A nanobody against an anti-anti-sigma factor from Carboxydocella

We start with a nanobody that sits against an anti-anti-sigma factor from Carboxydocella, using its CDR3 loop, a little of CDR1 and part of its framework. All the structures and effects here come from computational predictions of the interface, and none is measured.

Here is the target: MLQVEKERLGERALIKISGALDLGTADAFKQQLVPLLLGETEVVFNFCGVKFIDSTGMGAVLDFLEELTLLGVTVTGWEIGPTLFEILQLLGMVVPAENGWVLKATDKEIPLALVCRDQ

And here is the starting binder: QVQLQESGGGLVQAGGSLRLSCAASGSTPIFIASGWYRQAPGKQRELLASIRSDGTTKYADSVKDRFTISRDNAKNTVYLQINSLKPEDTAVYYCNSLYLNSNGYLSTYWGQGTQVTVSS

Co-folded model of the target and the binder:
């Protein structure tokens, strides 16, 4: 089951995603996000509640990051849990930067705002 | 359920070499990637080297010319050859491996660690 919530983070939106990112939820992920992003210009994504992910779910997130430019939305940061951090690091998608870590999922580098503690 | 067992650590003189092994056991899902990390006392754990199922490898700059990661697919074992060892390489070395489980989810598994101590 995938859950997506929006909260106000000052002038930005915080989009919280929890549950499973997989073949069964990949389309729902995109479908739930588009309406929440209408009218937003800057967002932070929080994946701390994602406990399960497969290759289809990972691909859906990465593809959607490319689509955000067409929606006029800038992702200003990521908040991810230790399991997702380890997966991305082992895949070469999270790399060190001058002031912490960045996600190198596409042609863009997105700062990692927080590595969440285990819950 | 995957369990990882590191071995090959120990005490070694500066300039020496060790070969660390990370053997996977239990239910054997599909291997995706593995990495060797180390953690010295009072420091954060750092990724040293990674290998993907297609054979692609990456290395931290600090170890790039001295360490080599490899995998024996038939034995489900990942190796780290550590050469030209220096006292600053003293740490507990850990493997972490990424698998695609039978339920379709990606999971990481850690080993227990193996101590490497380099004397001057």
């Amino acid at each position: 089951m995938l859950q997506v919530e929006k909260e106000r983070l000052g002038e930005r939106a915080l989009i919280k995603i929890s549950g499973a990112l997989d073949l069964g939820t990949a389309d729902a992920f995109k479908q739930q996000l588009v309406p929440l992003l209408l009218g937003e210009t800057e967002v932070v994504f929080n994946f701390c509640g994602v406990k399960f992910i497969d290759s289809t779910g990972m691909g859906a997130v990465l593809d959607f990051l490319e689509e955000l430019t067409l929606l006029g939305v800038t992702v200003t940061g990521w908040e991810i849990g230790p399991t997702l951090f380890e997966i991305l690091q082992l895949l070469g998608m999270v790399v060190p930067a001058e002031n912490g870590w960045v996600l190198k999922a596409t042609d863009k580098e997105i700062p990692l705002a927080l590595v969440c503690r285990d819950q | 359920q995957v369990q990882l067992q590191e071995s090959g650590g120990g005490l070694v003189q500066a300039g020496g070499s060790l070969r660390l092994s990370c053997a996977a056991s239990g239910s054997t899902p599909i291997f995706i990637a593995s990495g060797w990390y180390r953690q010295a006392p009072g420091k954060q754990r750092e990724l040293l080297a990674s290998i993907r199922s297609d054979g692609t490898t990456k290395y931290a700059d600090s170890v790039k010319d001295r360490f080599t990661i490899s995998r024996d697919n038939a034995k489900n074992t990942v190796y780290l050859q550590i050469n030209s060892l220096k006292p600053e390489d003293t740490a507990v070395y850990y493997c972490n491996s990424l698998y695609l489980n039978s339920n379709g989810y990606l999971s990481t598994y850690w080993g227990q660690g193996t101590q490497v101590t380099v004397s001057s």

Numbering runs sequentially along each chain, with no antibody scheme. On the target's loops, binder Tyr105 hydrogen-bonds to Asp22, and binder Leu106 makes a backbone-to-backbone hydrogen bond with Ile53. A helical stretch of the target offers hydrophobic Ile87, Leu90 and Leu91, where binder Ala33 and Leu98 rest. Beside these, target Glu86 hydrogen-bonds to binder Asn96, Thr108 and Trp110, and target Gln89 to binder Tyr37. Each trial mutates the best design so far, which we call the working design.

Trial 1 makes three CDR3 mutations, p.Asn96Ser, p.Gly104Ser and p.Tyr105Gly. The asparagine bonds to target Glu86, the glycine grazes Asp54, and the tyrosine lies against Asp22, Phe52, Ile53 and Asp54. What happens to predicted binding is that it goes down. The variant cannot be placed reliably. Losing the tyrosine ring is a plausible cause, though the three changes are not separated.

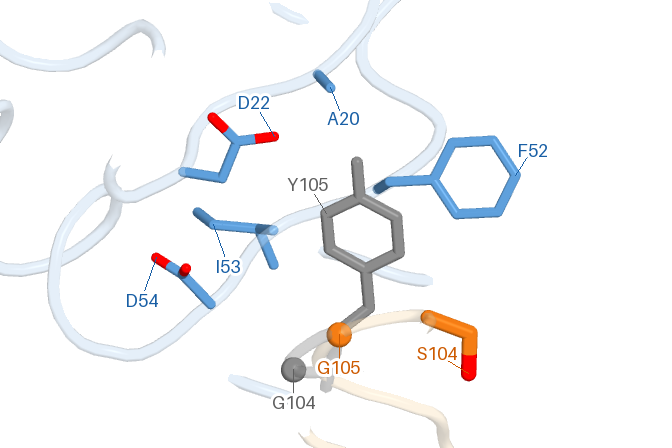
Binder p.Tyr105Gly and p.Gly104Ser are overlaid on the earlier pose near target Asp22 and Asp54, with old side chains gray, new ones orange and target residues blue. Only one of the repeated predictions is pictured each time, with dashes for its possible hydrogen bonds; a bond that most other predictions lack is treated as absent in the text.

Trial 2 pairs p.Leu106Pro with p.Thr108Val. The leucine holds the backbone of target Ile53, and the threonine bonds to Glu86. Binding afterwards is reduced, the prediction says, and the pose is uncertain. Proline has no backbone NH and valine no hydroxyl, so either could cost a hydrogen bond.

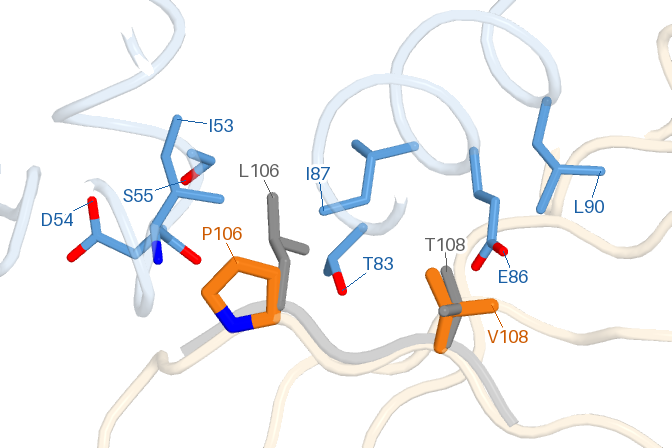
Binder p.Leu106Pro and p.Thr108Val are overlaid on the earlier pose near target Ile53 and Glu86.

Trial 3 combines p.Arg52Leu in CDR2 with p.Leu106Phe. The arginine only brushes target Leu90 and Leu91, while Leu106 rests against target Ile53, Asp54 and Ile87. Predicted binding is far better than that of the working design, and we keep both mutations. Binder Phe106 retains the backbone bond and also reaches target Ser55, while binder Leu52 stays marginal. The larger ring may fill the space between loop and helix better, though removing the arginine's charge near two leucines could also help.

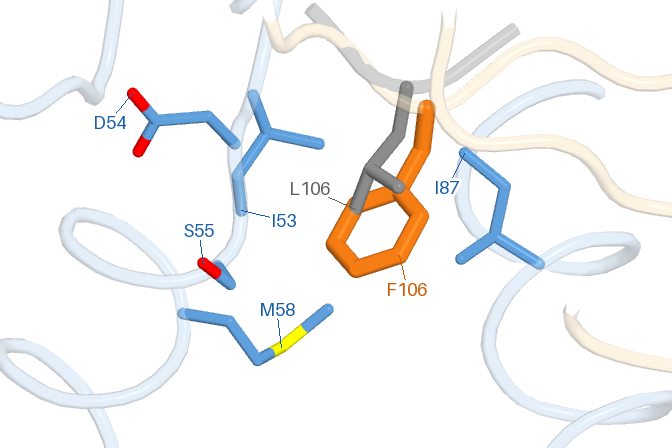
Binder p.Leu106Phe appears among target Ile53, Asp54, Ser55, Met58 and Ile87.

Trial 4 makes p.Tyr105Phe and p.Phe106Leu, changing the residue bonded to target Asp22 and the ring that reaches Ser55. Modelled binding goes down sharply. There is no dependable structure, but the loss of the hydroxyl, of the neighboring ring, or of both could explain it.

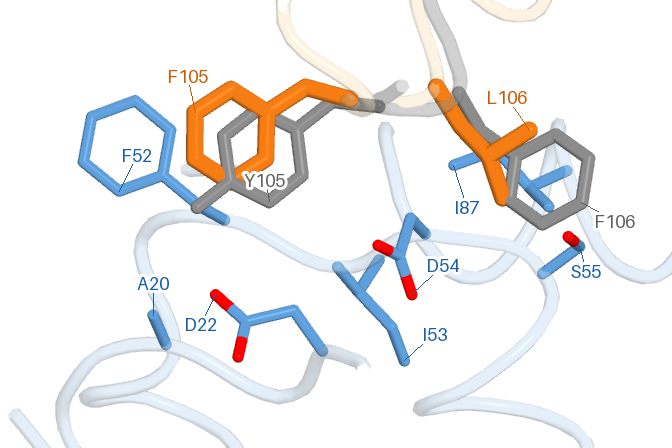
Binder p.Tyr105Phe and p.Phe106Leu appear with target Asp22, Phe52, Ile53 and Ile87.

Trial 5 brings p.Ile32Met in CDR1 and p.Tyr105Ile. The isoleucine skims target Leu91, and the tyrosine spans the target's loops. Binding after this pair is predicted to be greatly reduced. The new contacts are unclear, though a branched aliphatic side chain seems a poor substitute for a flat ring with a hydroxyl.

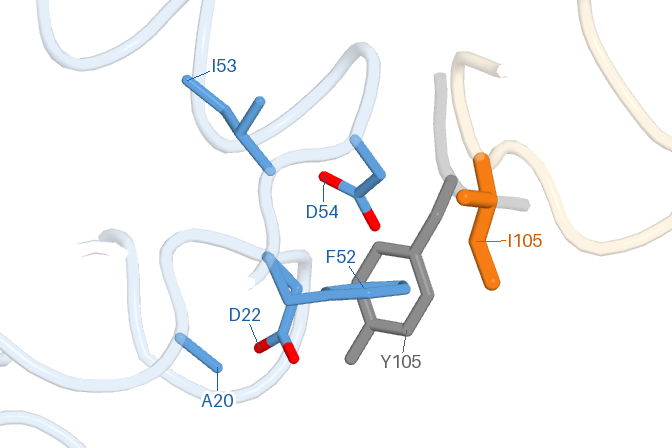
Binder p.Tyr105Ile appears beside target Asp22, Phe52, Ile53 and Asp54.

Trial 6 tests p.Asn96Thr and p.Leu98Ile. The asparagine by now only grazes target Glu86 and Leu90, while the leucine presses against Ile87 and Leu91. Computed binding is far worse than the working design's, with no settled pose. Both new side chains branch close to the backbone, which may fit badly against the helix.

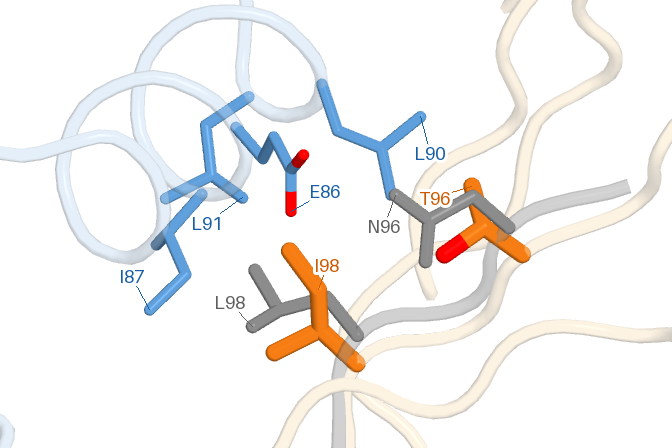
Binder p.Asn96Thr and p.Leu98Ile appear with target Glu86, Ile87, Leu90 and Leu91.

Trial 7 makes p.Tyr105Leu and p.Phe106Val, at the two rings covering target Ile53 and Asp54. What happens to predicted binding is that it falls a long way. The binder's position becomes uncertain, and the smaller side chains probably leave much of this surface uncovered.

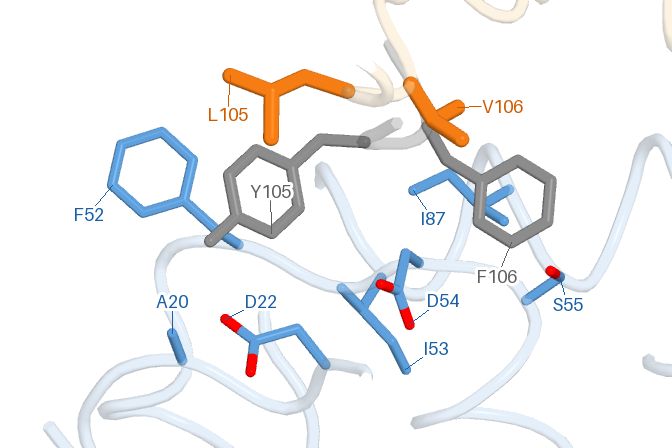
Binder p.Tyr105Leu and p.Phe106Val are overlaid on the earlier pose near target Asp22, Ile53 and Ile87.

Trial 8 joins p.Leu98Ile to p.Thr108Phe. Both original residues touch target Ile87, and the threonine bonds to Glu86. Binding afterwards is much reduced in the model, which finds no convincing placement. Phenylalanine cannot make that bond and may crowd the helix, but the isoleucine could be responsible too.

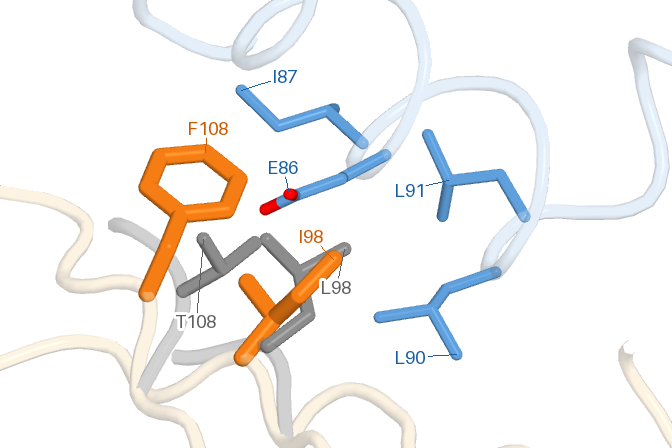
Binder p.Leu98Ile and p.Thr108Phe are overlaid on the earlier pose near target Glu86, Ile87 and Leu91.

Trial 9 carries p.Ala33Met, p.Leu52Ile and p.Tyr105Phe. The alanine sits against target Leu90, the leucine brushes Leu90 and Leu91, and the tyrosine bonds to Asp22. Expected binding is far worse than that of the working design. Without a trustworthy pose, we can only suspect the methionine's bulk or the missing hydroxyl.

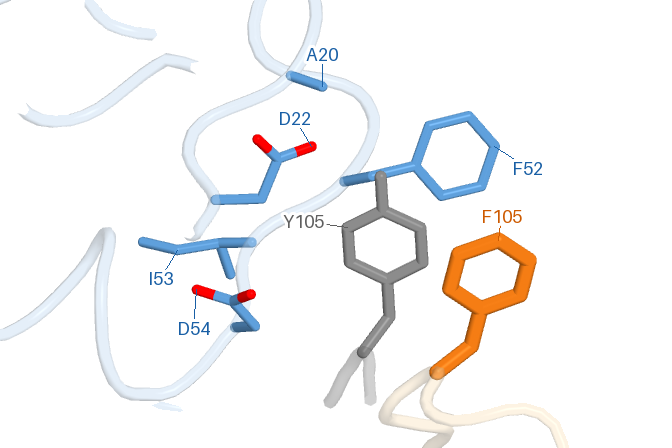
Binder p.Tyr105Phe is overlaid on the earlier pose near target Asp22 and Phe52.

Trial 10 is a single mutation, p.Asn96Glu, at a residue lightly touching target Glu86 and Leu90. Predicted binding drops steeply, and no clear pose emerges. A longer, negatively charged side chain would probably be repelled by target Glu86, so even a light contact can restrict what fits.

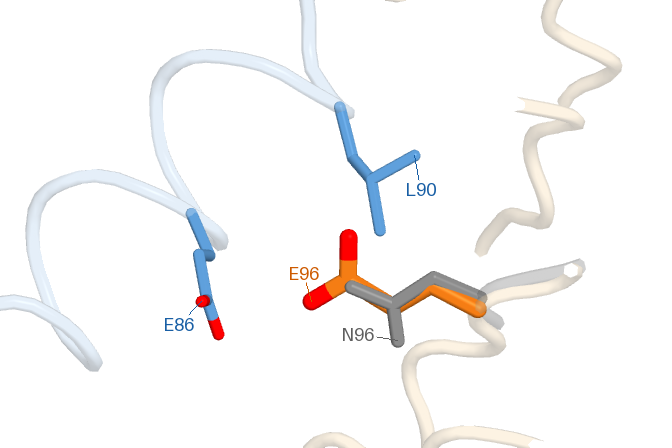
Binder p.Asn96Glu appears beside target Glu86 and Leu90.

Trial 11 is p.Asn101Asp, at a CDR3 position with no lasting target contact. Binding after this mutation is predicted to improve, so it joins the working design. The aspartate makes no steady contact either, but binder Lys58 gains a hydrogen bond to the backbone of target Gly92, and binder Asn96 settles against target Leu90. The effect looks indirect, perhaps through a small adjustment of the loop.

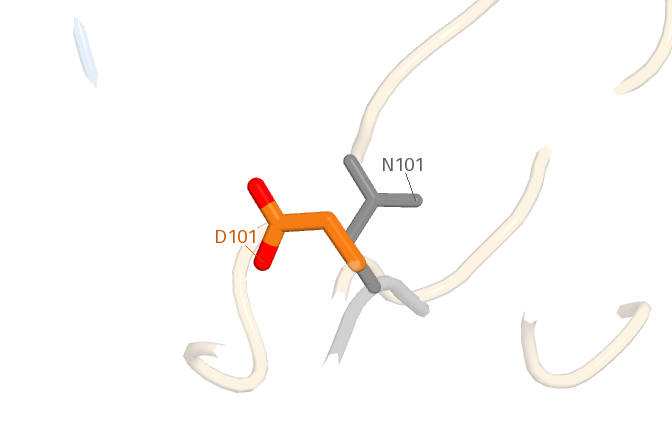
Binder p.Asn101Asp appears with no target residue near enough to draw.

Trial 12 makes p.Ala33Lys, p.Gly35Val and p.Tyr105Leu. In CDR1, the alanine rests on target Leu90 and the glycine just reaches it, while the tyrosine holds Asp22. Modelled binding is far worse than the working design's, and the arrangement is unresolved. Charge and bulk beside a hydrophobic residue could hurt, as could losing the tyrosine.

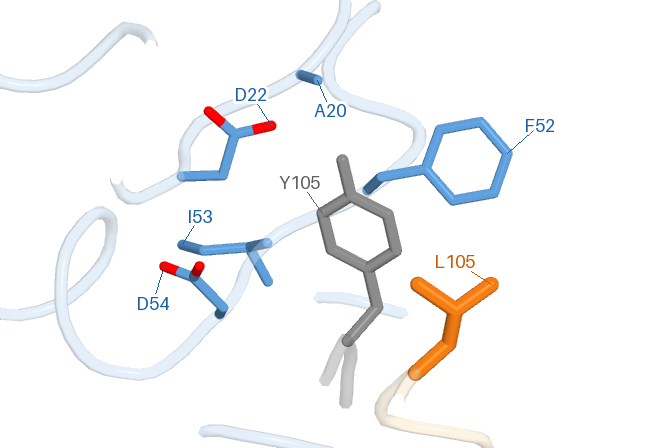
Binder p.Tyr105Leu is overlaid on the earlier pose near target Asp22, Phe52 and Asp54.

Trial 13 pairs p.Lys58Tyr in CDR2 with p.Leu98Gln. The lysine bonds to target Gly92, and the leucine now touches Ile87, Leu90 and Leu91. What happens to computed binding is a large drop. We have no reliable contacts to inspect, but polar glutamine probably suits that hydrophobic patch poorly, and the lysine's bond may be missed.

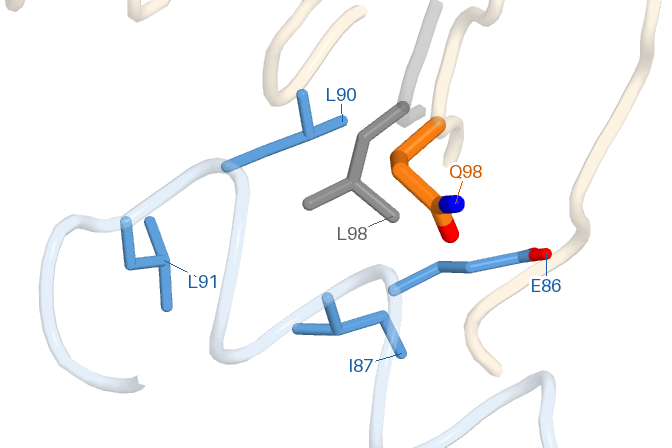
Binder p.Leu98Gln appears with target Ile87, Leu90 and Leu91.

Trial 14 takes p.Gly104Ser alone, where the glycine grazes target Asp54. Predicted binding afterwards is about unchanged, and the working design keeps its glycine. Serine makes the same faint contact, which suggests that the loss in trial 1 owes more to the other two mutations.

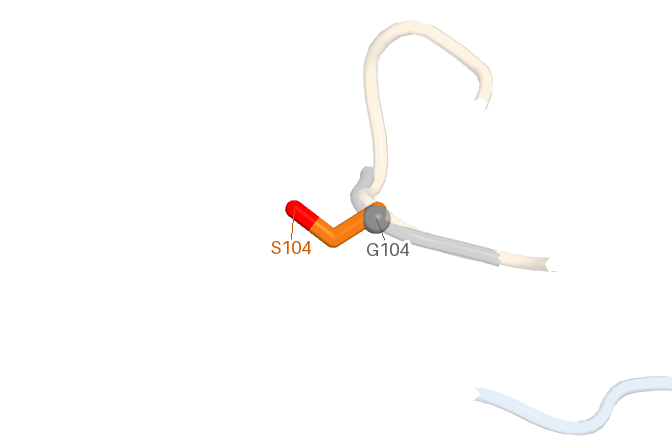
Binder p.Gly104Ser appears with no target residue near enough to draw.

Trial 15 combines p.Ser50Ala, p.Lys58Gln and p.Phe106His. The CDR2 serine skims target Leu90, the lysine bonds to Gly92, and the phenylalanine's contacts now include Met58. Predicted binding is far worse than that of the working design. The pose shifts. Binder His106 adds a bond to the backbone of target Ile53 but misses Met58, and binder Gln58 bonds to the backbone of target Leu90 instead of Gly92. Binder Ala33 and Asn96 lose their packing against target Leu90, as does binder Tyr105 against target Asp54. The new hydrogen bonds apparently cannot repay the lost packing.

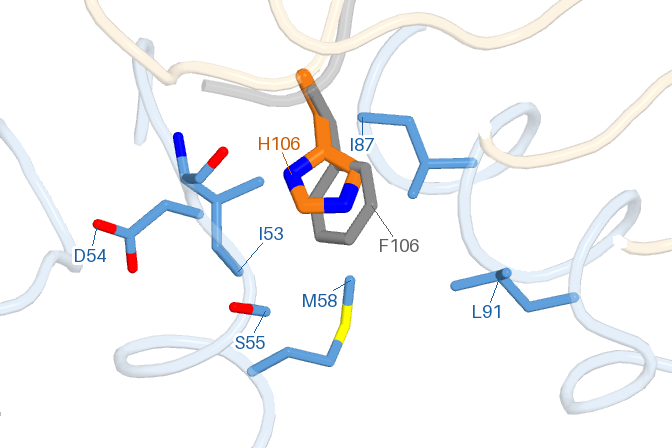
Binder p.Phe106His appears among target Ile53, Ser55, Met58 and Ile87.

Trial 16 makes p.Phe106Leu and p.Ser107Gln. The ring touches target Ile53, Asp54, Ser55, Met58 and Ile87, while the serine has no steady partner. Modelled binding goes down. Leucine keeps the backbone bond but reaches neither Ser55 nor Met58, glutamine only brushes target Phe52, and binder Lys58 loses its bond. The missing ring is the likeliest cause.

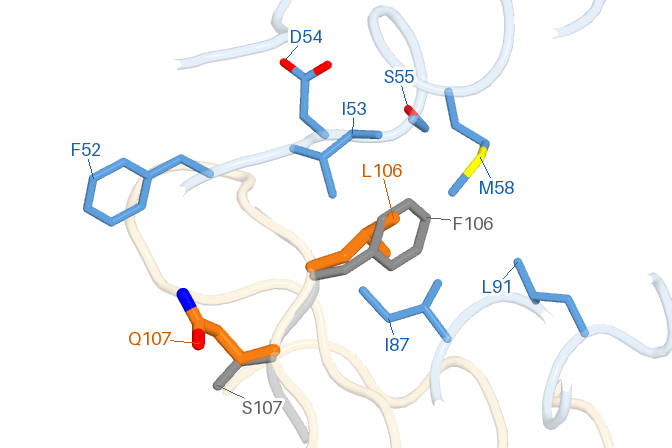
Binder p.Phe106Leu and p.Ser107Gln appear with target Phe52, Ile53, Ser55 and Met58.

Trial 17 brings p.Ser34Thr, p.Leu100Ala and p.Ser107Gln. Binder Ser34, in CDR1, grazes target Leu90, and the other two have no lasting contact. Binding afterwards is improved in the prediction, and all three carry forward. The new residues touch no more than the old ones, but binder Tyr37 gains packing against target Gln89, while binder Asn96 loses it against target Leu90. These contacts do not clearly explain the gain.

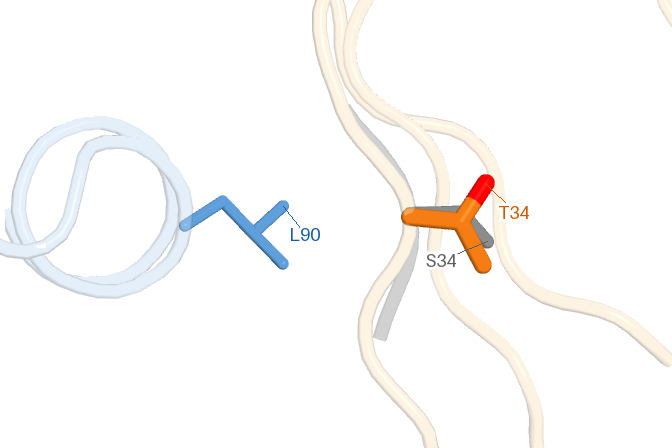
Binder p.Ser34Thr appears beside target Leu90.

Trial 18 isolates p.Tyr105Leu, at the residue that bonds to target Asp22 and covers Phe52, Ile53 and Asp54. Computed binding is far worse than the working design's. Leucine still touches Phe52 and Asp54, but loses Ile53 and both the bond and the packing with Asp22. Here the cost belongs to one position, where ring and hydroxyl probably both contribute.

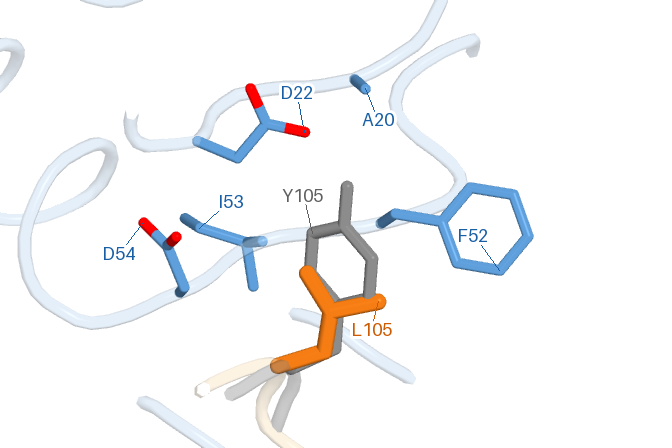
Binder p.Tyr105Leu appears with target Asp22, Phe52, Ile53 and Asp54.

Trial 19 pairs p.Ile30Thr in CDR1 with p.Asn103Arg in CDR3. Neither original residue has a steady target contact. What happens to predicted binding is that it goes up, and we keep both. The threonine still has no partner and the arginine only skims target Phe52, so the contacts leave the reason open.

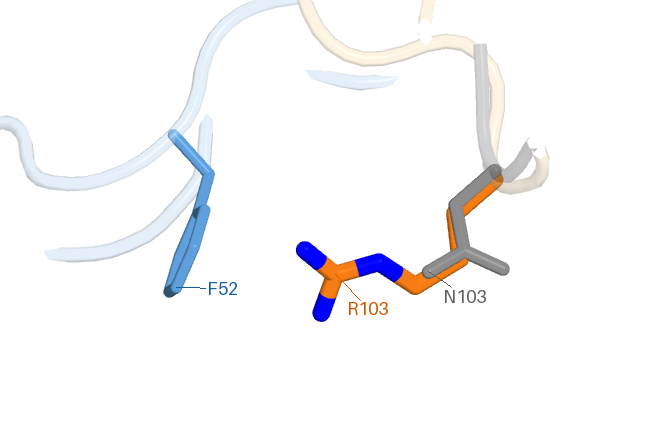
Binder p.Asn103Arg appears beside target Phe52.

That gives us the best design overall, with a confidently modelled interface and far better predicted binding than the start. It carries p.Ile30Thr, p.Ser34Thr, p.Arg52Leu, p.Leu100Ala, p.Asn101Asp, p.Asn103Arg, p.Leu106Phe and p.Ser107Gln.

Here is its sequence: QVQLQESGGGLVQAGGSLRLSCAASGSTPTFIATGWYRQAPGKQRELLASILSDGTTKYADSVKDRFTISRDNAKNTVYLQINSLKPEDTAVYYCNSLYADSRGYFQTYWGQGTQVTVSS

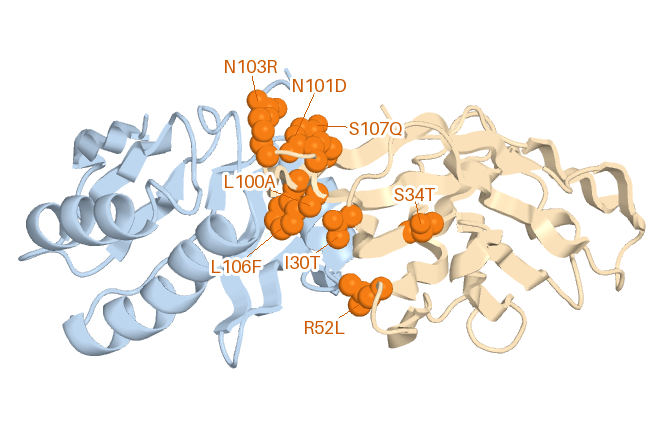
The whole final complex has the target in pale blue and the binder in pale orange, with side chains that differ from the start as orange spheres.

So what does this target want from a binder? The predictions favor two neighboring aromatic residues in CDR3. Tyrosine at 105 covers the target's loops and bonds to Asp22. Phenylalanine at 106 holds the backbone of target Ile53 and, in the final design, reaches Ser55, Met58, Ile87 and Leu91. Against the hydrophobic helix, the favored binder keeps leucine at 98 and a small alanine at 33. Around these it places hydrogen-bonding partners: binder Thr108 and Trp110 for target Glu86, binder Tyr37 for target Gln89, with binder Leu47 packed alongside, and binder Lys58 for the backbone of target Gly92.

The predictions argue most directly against leucine at binder position 105 and glutamate at 96. Less certainly, because the mutations come in groups, they discourage other replacements at 105, smaller or more polar residues at 106, isoleucine or glutamine at 98, bulk at 33, and loss of the hydroxyl at 108. With that core in place, they favor changes at the edge of the interface, even at residues that hardly meet the target.